Side-chain changes in a nanobody against a Photorhabdus penicillin-binding protein

The starting design is a 123-residue nanobody (VHH), modelled against a penicillin-binding protein from Photorhabdus, possibly just one domain of it. Every structure and binding outcome here is computed, not measured.

Target: MPPLRVTFIPYNSLEDVDDVINNYINENPDVWDEPENNFGIITIIYNGDLTEHELENEVEGILEASVVVEPI

Starting nanobody: QVQLVETGGGLVQAGGSLRLSCAASGSISSLHLMGWFRQAPGKEREFVATIIVSGGITYYADSVKGRFTISRDNGKNMVYLQMHSLKPEDTAIYYCAAHHARTSRGERGSNYWGQGTQVTVSS

Co-folded model of the target and the binder:
């Protein structure tokens, strides 16, 4: 499966984002790359087997943010 | 390389409006994010607004939300910051910024900055 980029766009300023994201990705460290925070937008690369739709459903709600999942 | 050129800065009265423009050129086809930052004298550079290139979704700092609007020209490499209800604390050098997304190999993305444009809001 090609890798997917997950982009979180916060609705409002977020606190403790690093803790929330790192706790989530460390449950499956083999499929997630290290997160980046650029311009207040959080991105993570997914290297597992979920489809775009399945991954969108899986990550929905872990942050107070809009979620975009796209192939890269 | 990406080059960013800001225009539209100047002097404006409190309560006034101003529109900043940023033109991007160079290796721009893979840009993920564009945005605006600002730096007031004696302060650290702070985030103002971001727009996602592919979808147009926007994100704002709390201090400007409801007063500033970031937008992107359709099919062009122009980004705008429309500023309304300006306050003296908005006085700063405003920088256009752009971000190339990292690849699947875990490489870091690249950030690019313009030289800035001065905005001065008088009381």
């Amino acid at each position: 499966m090609p890798p997917l980029r997950v982009t979180f766009i916060p609705y409002n300023s977020l606190e403790d984002v690093d803790d929330v994201i790192n706790n989530y990705i460390n449950e499956n460290p083999d499929v997630w790359d290290e997160p980046e925070n650029n311009f207040g937008i959080i991105t993570i690369i997914y290297n597992g087997d979920l489809t775009e739709h399945e991954l969108e459903n899986e990550v929905e709600g872990i942050l107070e943010a809009s979620v975009v999942v796209e192939p890269i | 390389q990406v080059q960013l050129v800001e225009t539209g800065g100047g002097l404006v009265q409190a309560g006034g409006s101003l529109r900043l423009s940023c033109a991007a050129s160079g290796s721009i086809s893979s840009l993920h994010l564009m945005g605006w930052f600002r730096q007031a004298p004696g302060k650290e550079r702070e985030f103002v607004a971001t727009i996602i290139v592919s979808g147009g979704i926007t994100y704002y700092a709390d201090s400007v939300k409801g007063r500033f609007t970031i937008s992107r020209d359709n099919g062009k490499n122009m980004v705008y910051l429309q500023m309304h209800s300006l306050k003296p604390e908005d006085t700063a050098i405003y920088y256009c910024a752009a971000h190339h997304a990292r690849t699947s190999r875990g490489e870091r993305g690249s950030n690019y900055w313009g030289q800035g444009t001065q905005v001065t809001v008088s009381s």

Numbering runs sequentially along each chain, not by an antibody scheme. The binder's L33, F37, F47, T50, A97, H99 and N111 gather around the target's loop residue F39. In CDR2, I52 and I57 lie against target I9, and Y59 against target P10, G40 and I41. CDR3 reaches target E36 through R102 and G109. Each variant changes the incumbent, the best binder so far, and is compared with it.

1. Is I52L worth synthesizing for tighter binding? Prediction: yes, likely worth it. In CDR2, isoleucine packs against target I9 and I41, whereas leucine only grazes target T7, I9 and V68. Elsewhere, the backbone of binder R102 gains a hydrogen bond to target R5, and binder R105 meets target D33. The benefit may come from how the binder settles overall, since local packing is lighter. I52L is carried forward.

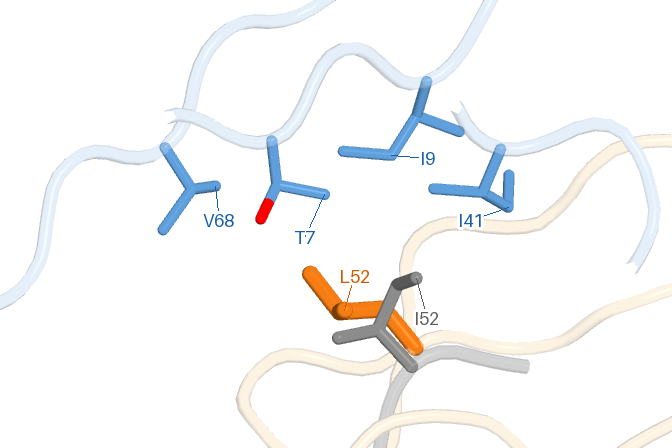
I52L beside target T7, I9, I41 and V68, with the old side chain gray, the new one orange and target residues blue. Dashes in these pictures mark polar contacts in a single prediction; the discussion ignores those that don't recur across predictions.

2. Does N111Y make the binder stickier? Prediction: no, less sticky. This CDR3 position gives up packing on target F39 to touch and hydrogen-bond with target N38. Binder L33 loses both of those residues, and binder T50 loses its hydrogen bond to the F39 backbone. The bulky ring seems to disturb the fit around F39.

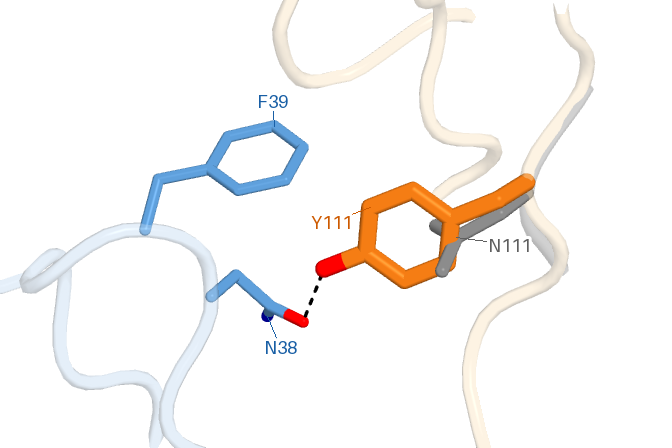
N111Y with target N38 and F39.

3. Is Y59R something I'd regret ordering? Prediction: probably; binding gets far worse. The incumbent's CDR2 tyrosine spreads across target P10, N12, S13, G40 and I41. Arginine touches target I9 and P10 and bonds to the N12 backbone, but leaves G40 and I41, while binder D62 loses its bond to target S13. New CDR3 hydrogen bonds do not compensate, suggesting that the broad ring matters.

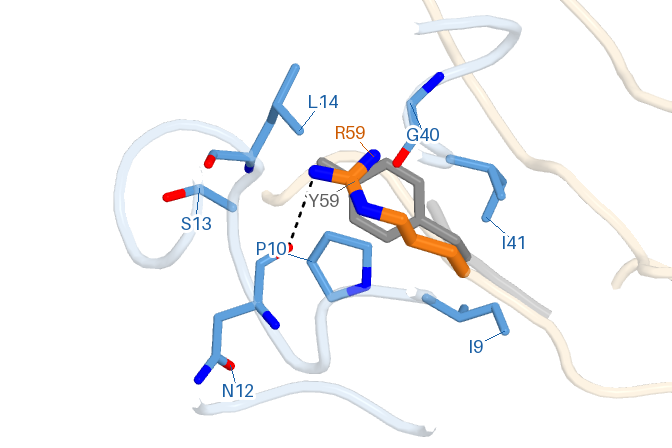
Y59R with target I9, P10, N12, S13, G40 and I41.

4. Should H32F+H99N bind worse than the incumbent? Prediction: yes, far worse. H32 in CDR1 lies against target R5 and T7, hydrogen-bonding to T7. H99 in CDR3 lies against target N38 and F39, hydrogen-bonding to N38. Phenylalanine cannot make the first bond, and asparagine offers less surface. The variant has no reliable modelled position, and neither change can be singled out.

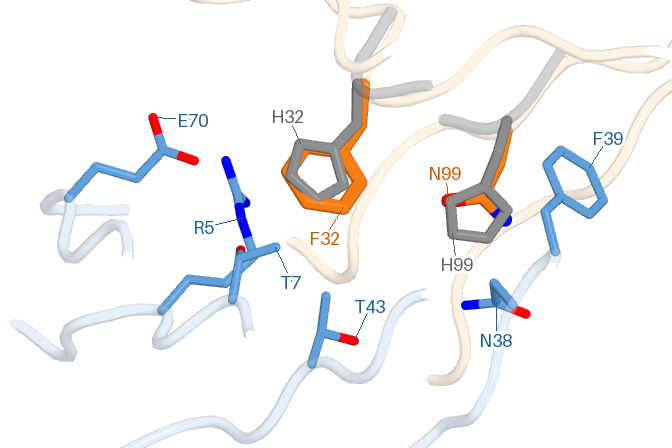
H32F+H99N with target R5, T7, N38 and F39.

5. How would you describe the impact of A97F+R102V? Prediction: strongly negative, most likely. In CDR3, A97 sits against target F39, while R102 packs on target E36 and I45, forms a salt bridge with E36 and hydrogen-bonds to target R5 and E34. No dependable complex emerges. A ring at 97 might crowd F39, and valine lacks arginine's reach and charge, but their effects are not separated.

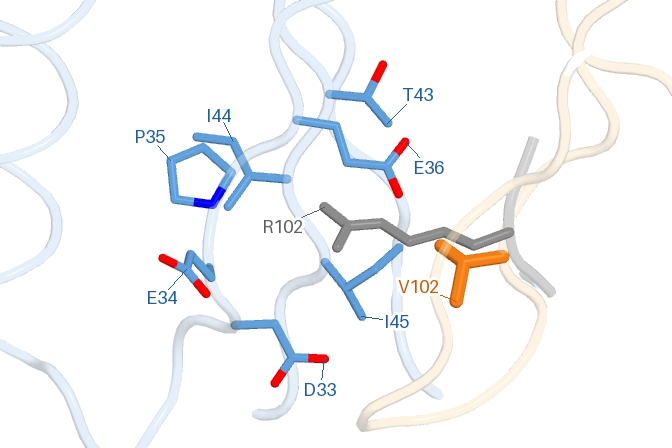
R102V with target E34, E36, T43 and I45.

6. Is L33F deleterious to binding? Prediction: yes, severely. This CDR1 leucine fits against target N38, F39 and I41. With phenylalanine, the binder cannot be placed with confidence. Both are hydrophobic, so the larger, rigid ring is the likely difficulty.

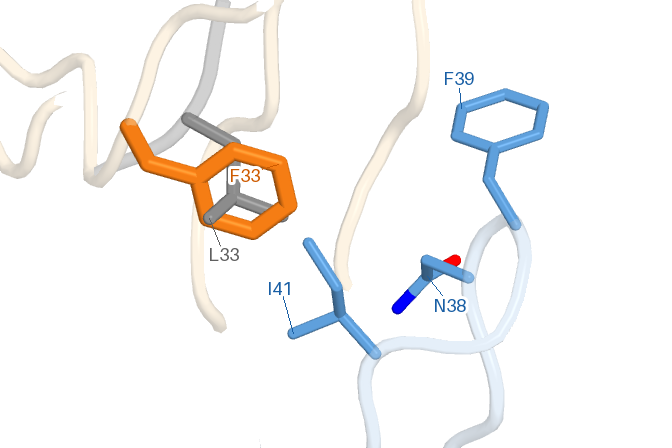
L33F with target N38, F39 and I41.

7. Is R102P worth making for tighter binding? Prediction: probably not; binding looks unchanged. Proline keeps the packing on target E36 and I45 but drops arginine's salt bridge and hydrogen bonds. Binder T50 also loses its bond to target F39. In exchange, binder H32 reaches target T43, and binder H99 and R105 bond to target E36 and the D30 backbone, respectively. The charge at 102 appears dispensable, and the incumbent stays.

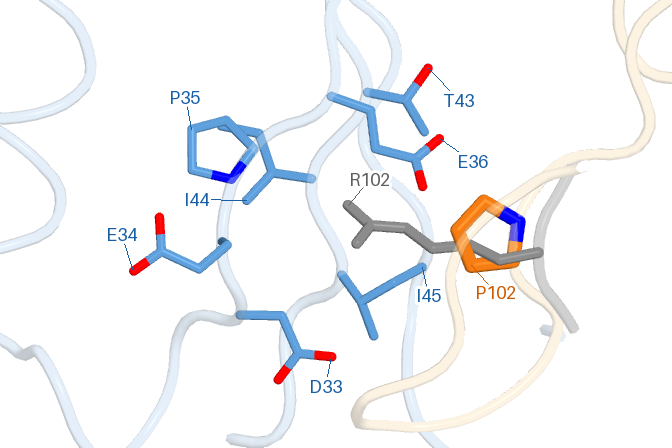
R102P with target E34, E36, T43 and I45.

8. Does Y59H make the binder stickier? Prediction: no, far less sticky. Histidine keeps target P10, G40 and I41 and bonds to the P10 backbone, but no longer reaches target N12 and S13. CDR3 gains hydrogen bonds to target E36 and N38 while losing R102's salt bridge. A smaller ring apparently covers too little of this patch.

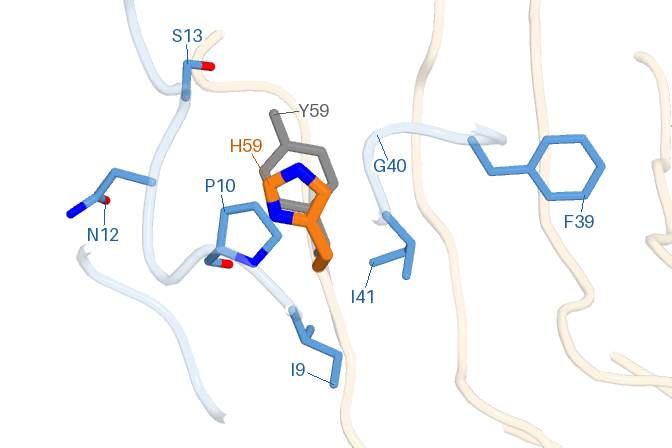
Y59H with target P10, N12, S13, G40 and I41.

9. Would I regret ordering Y59I? Prediction: probably; binding gets much worse. No trustworthy arrangement is found, so isoleucine's contacts are unknown. It is hydrophobic, but a short, branched side chain presumably cannot span target P10, N12, S13, G40 and I41 as tyrosine does.

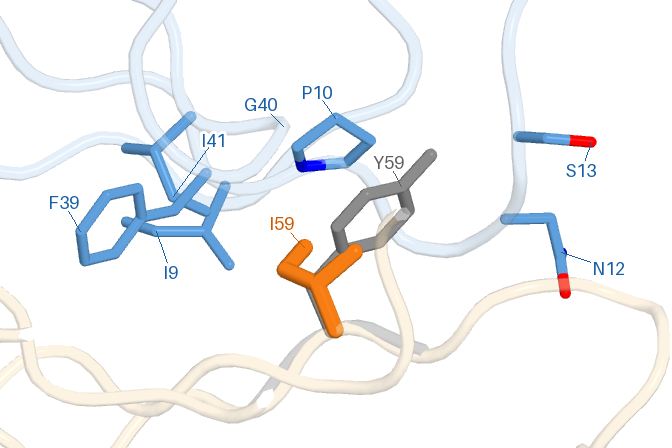
Y59I laid onto the earlier design's pose, with target P10, N12, S13, G40 and I41.

10. Should G35S bind worse than the incumbent? Prediction: yes, far worse. This CDR1 glycine only brushes target F39, yet with serine the model finds no convincing fit. Having no side chain may be what leaves room for the target's ring.

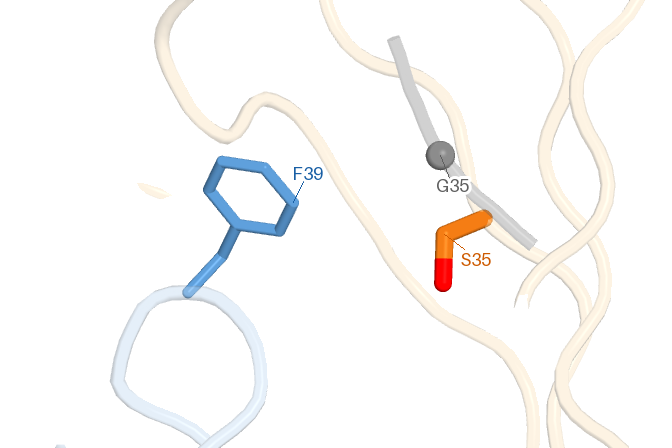
G35S with target F39.

11. What is the impact of Y59N? Prediction: strongly negative, most likely. Asparagine can hydrogen-bond but lacks the flat surface that tyrosine lays over target P10, G40 and I41, and the binder's placement becomes uncertain. Together with arginine, histidine and isoleucine, it suggests that this spot needs both reach and a broad aromatic face.

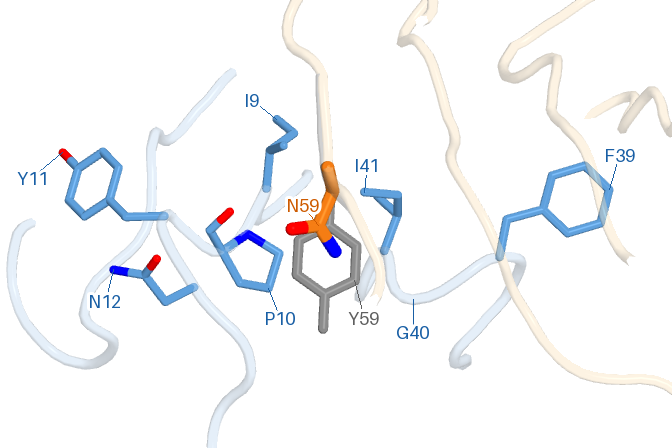
Y59N laid onto the earlier design's pose, with target P10, N12, G40 and I41.

12. Is I57L deleterious to binding? Prediction: no, it is advantageous. In CDR2, isoleucine touches target I9 and S66, and leucine retains only I9. Its different branching may suit this hydrophobic strand residue, though the contacts do not explain the gain. I57L joins I52L in the incumbent.

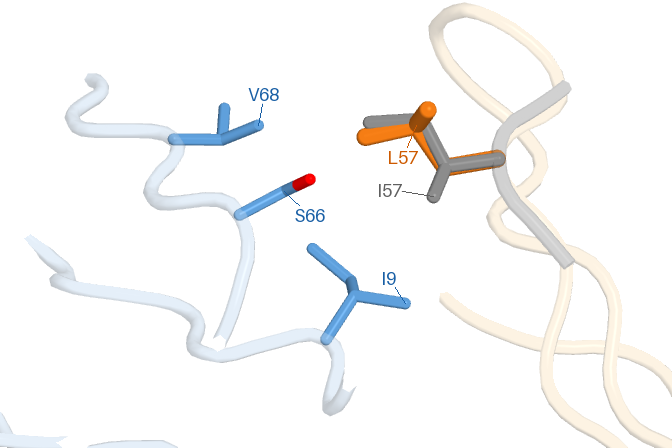
I57L with target I9, S66 and V68.

13. Is L52I+A101P worth synthesizing? Prediction: no, it probably binds far worse. L52, lightly touching target T7, I9 and V68, reverts to isoleucine, while A101 in CDR3 rests against target R5. No reliable complex results. Proline could constrain the loop unfavorably, but it is not tested apart from the reversal of an earlier gain.

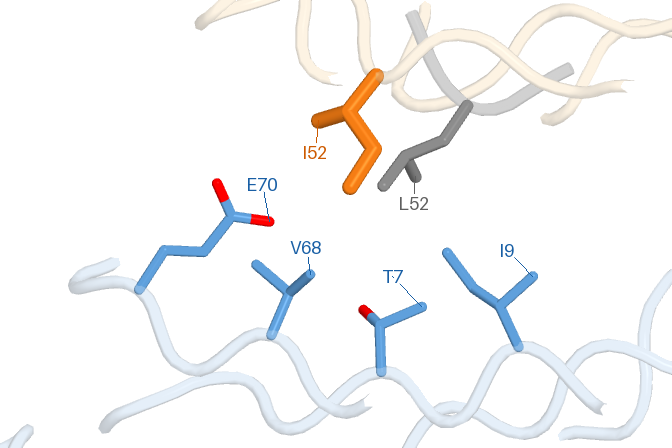
L52I with target T7, I9 and V68.

14. Does L52I+R102W make the binder stickier? Prediction: no, much less sticky. The same reversion accompanies a large ring in place of the arginine that contacts target E34, E36 and I45. The variant's position is unresolved. Since proline is tolerated at 102, bulk seems a likelier problem there than lost charge, although the reversion may contribute.

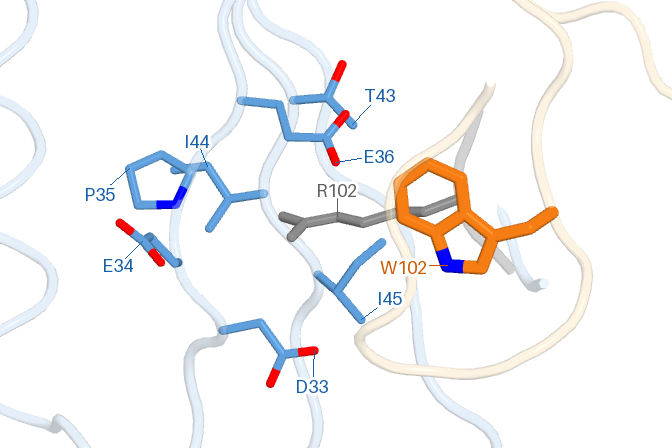
R102W with target E34, E36, T43 and I45.

15. Is A98I an order I'd regret? Prediction: probably; binding gets far worse. Both residues at this CDR3 position make only glancing contact with target F39. Binder L52 and S54 gain contacts with target V68 and E70, respectively, but binder Y59 loses target S13 and binder R108 loses a salt bridge with target E36. The added bulk may shift the binder indirectly.

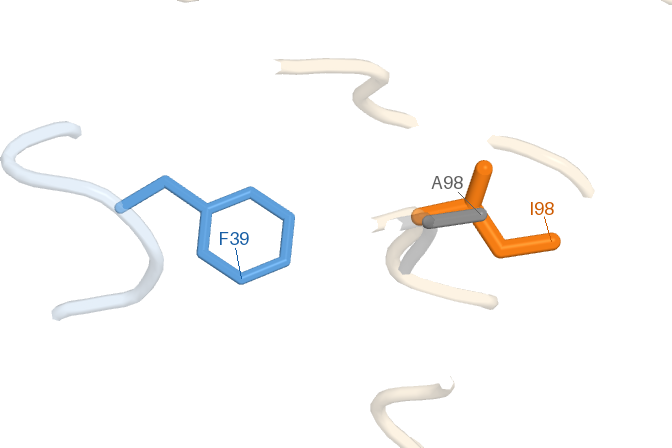
A98I with target F39.

16. Should H100R+G109S bind worse than the incumbent? Prediction: no, it should bind better. In CDR3, neither histidine nor arginine at 100 contacts the target consistently. Glycine 109 bonds to target E36 through its backbone, and serine also hydrogen-bonds to E36, while binder R102 and R108 lose their salt bridges to it. A short polar partner may suit this carboxylate, but neither change is tested alone. Both are carried forward.

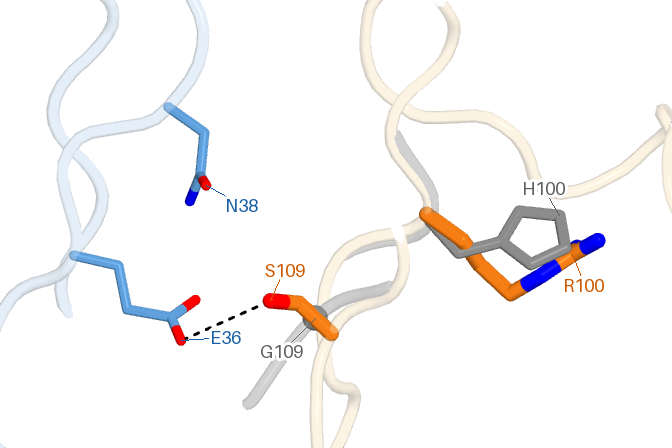
H100R+G109S with target E36 and N38.

The best design overall is I52L+I57L+H100R+G109S. It is predicted to bind far better than the start, with moderate confidence in the modelled interface.

Final nanobody: QVQLVETGGGLVQAGGSLRLSCAASGSISSLHLMGWFRQAPGKEREFVATILVSGGLTYYADSVKGRFTISRDNGKNMVYLQMHSLKPEDTAIYYCAAHRARTSRGERSSNYWGQGTQVTVSS

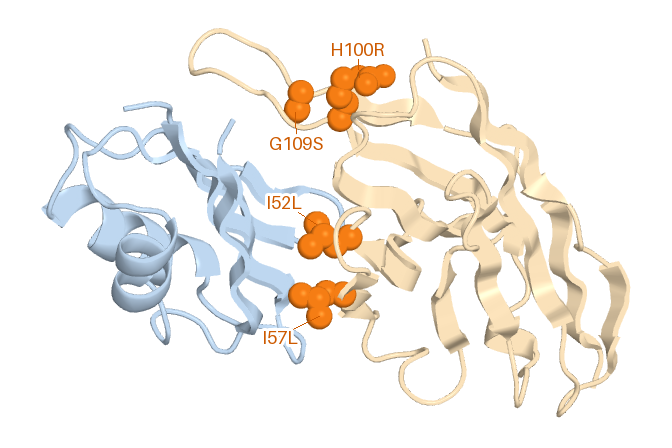
The final complex, with the target pale blue, the binder pale orange and side chains that differ from the start as orange spheres.

The predictions favor a close fit around target F39, supplied by binder L33, F37, F47, T50, A97 and H99. They disfavor larger side chains nearby at binder positions 33, 35, 98 and 111, even where the original residue hardly touches the target. Over the target patch of P10, N12, S13, G40 and I41, they favor tyrosine at binder 59 above every replacement tried, with framework D62 and K65 hydrogen-bonding alongside. Near target I9, they prefer leucine to isoleucine at binder 52 and 57.

Around target E36, the favored design offers a hydrogen bond from S109 and packing from position 102, where a salt bridge appears optional. It also retains binder H32 and H99 as hydrogen-bond partners for target T7 and N38, though these are only tested together. Above all, the predictions favor avoiding added bulk around target F39 and keeping the binder's Y59.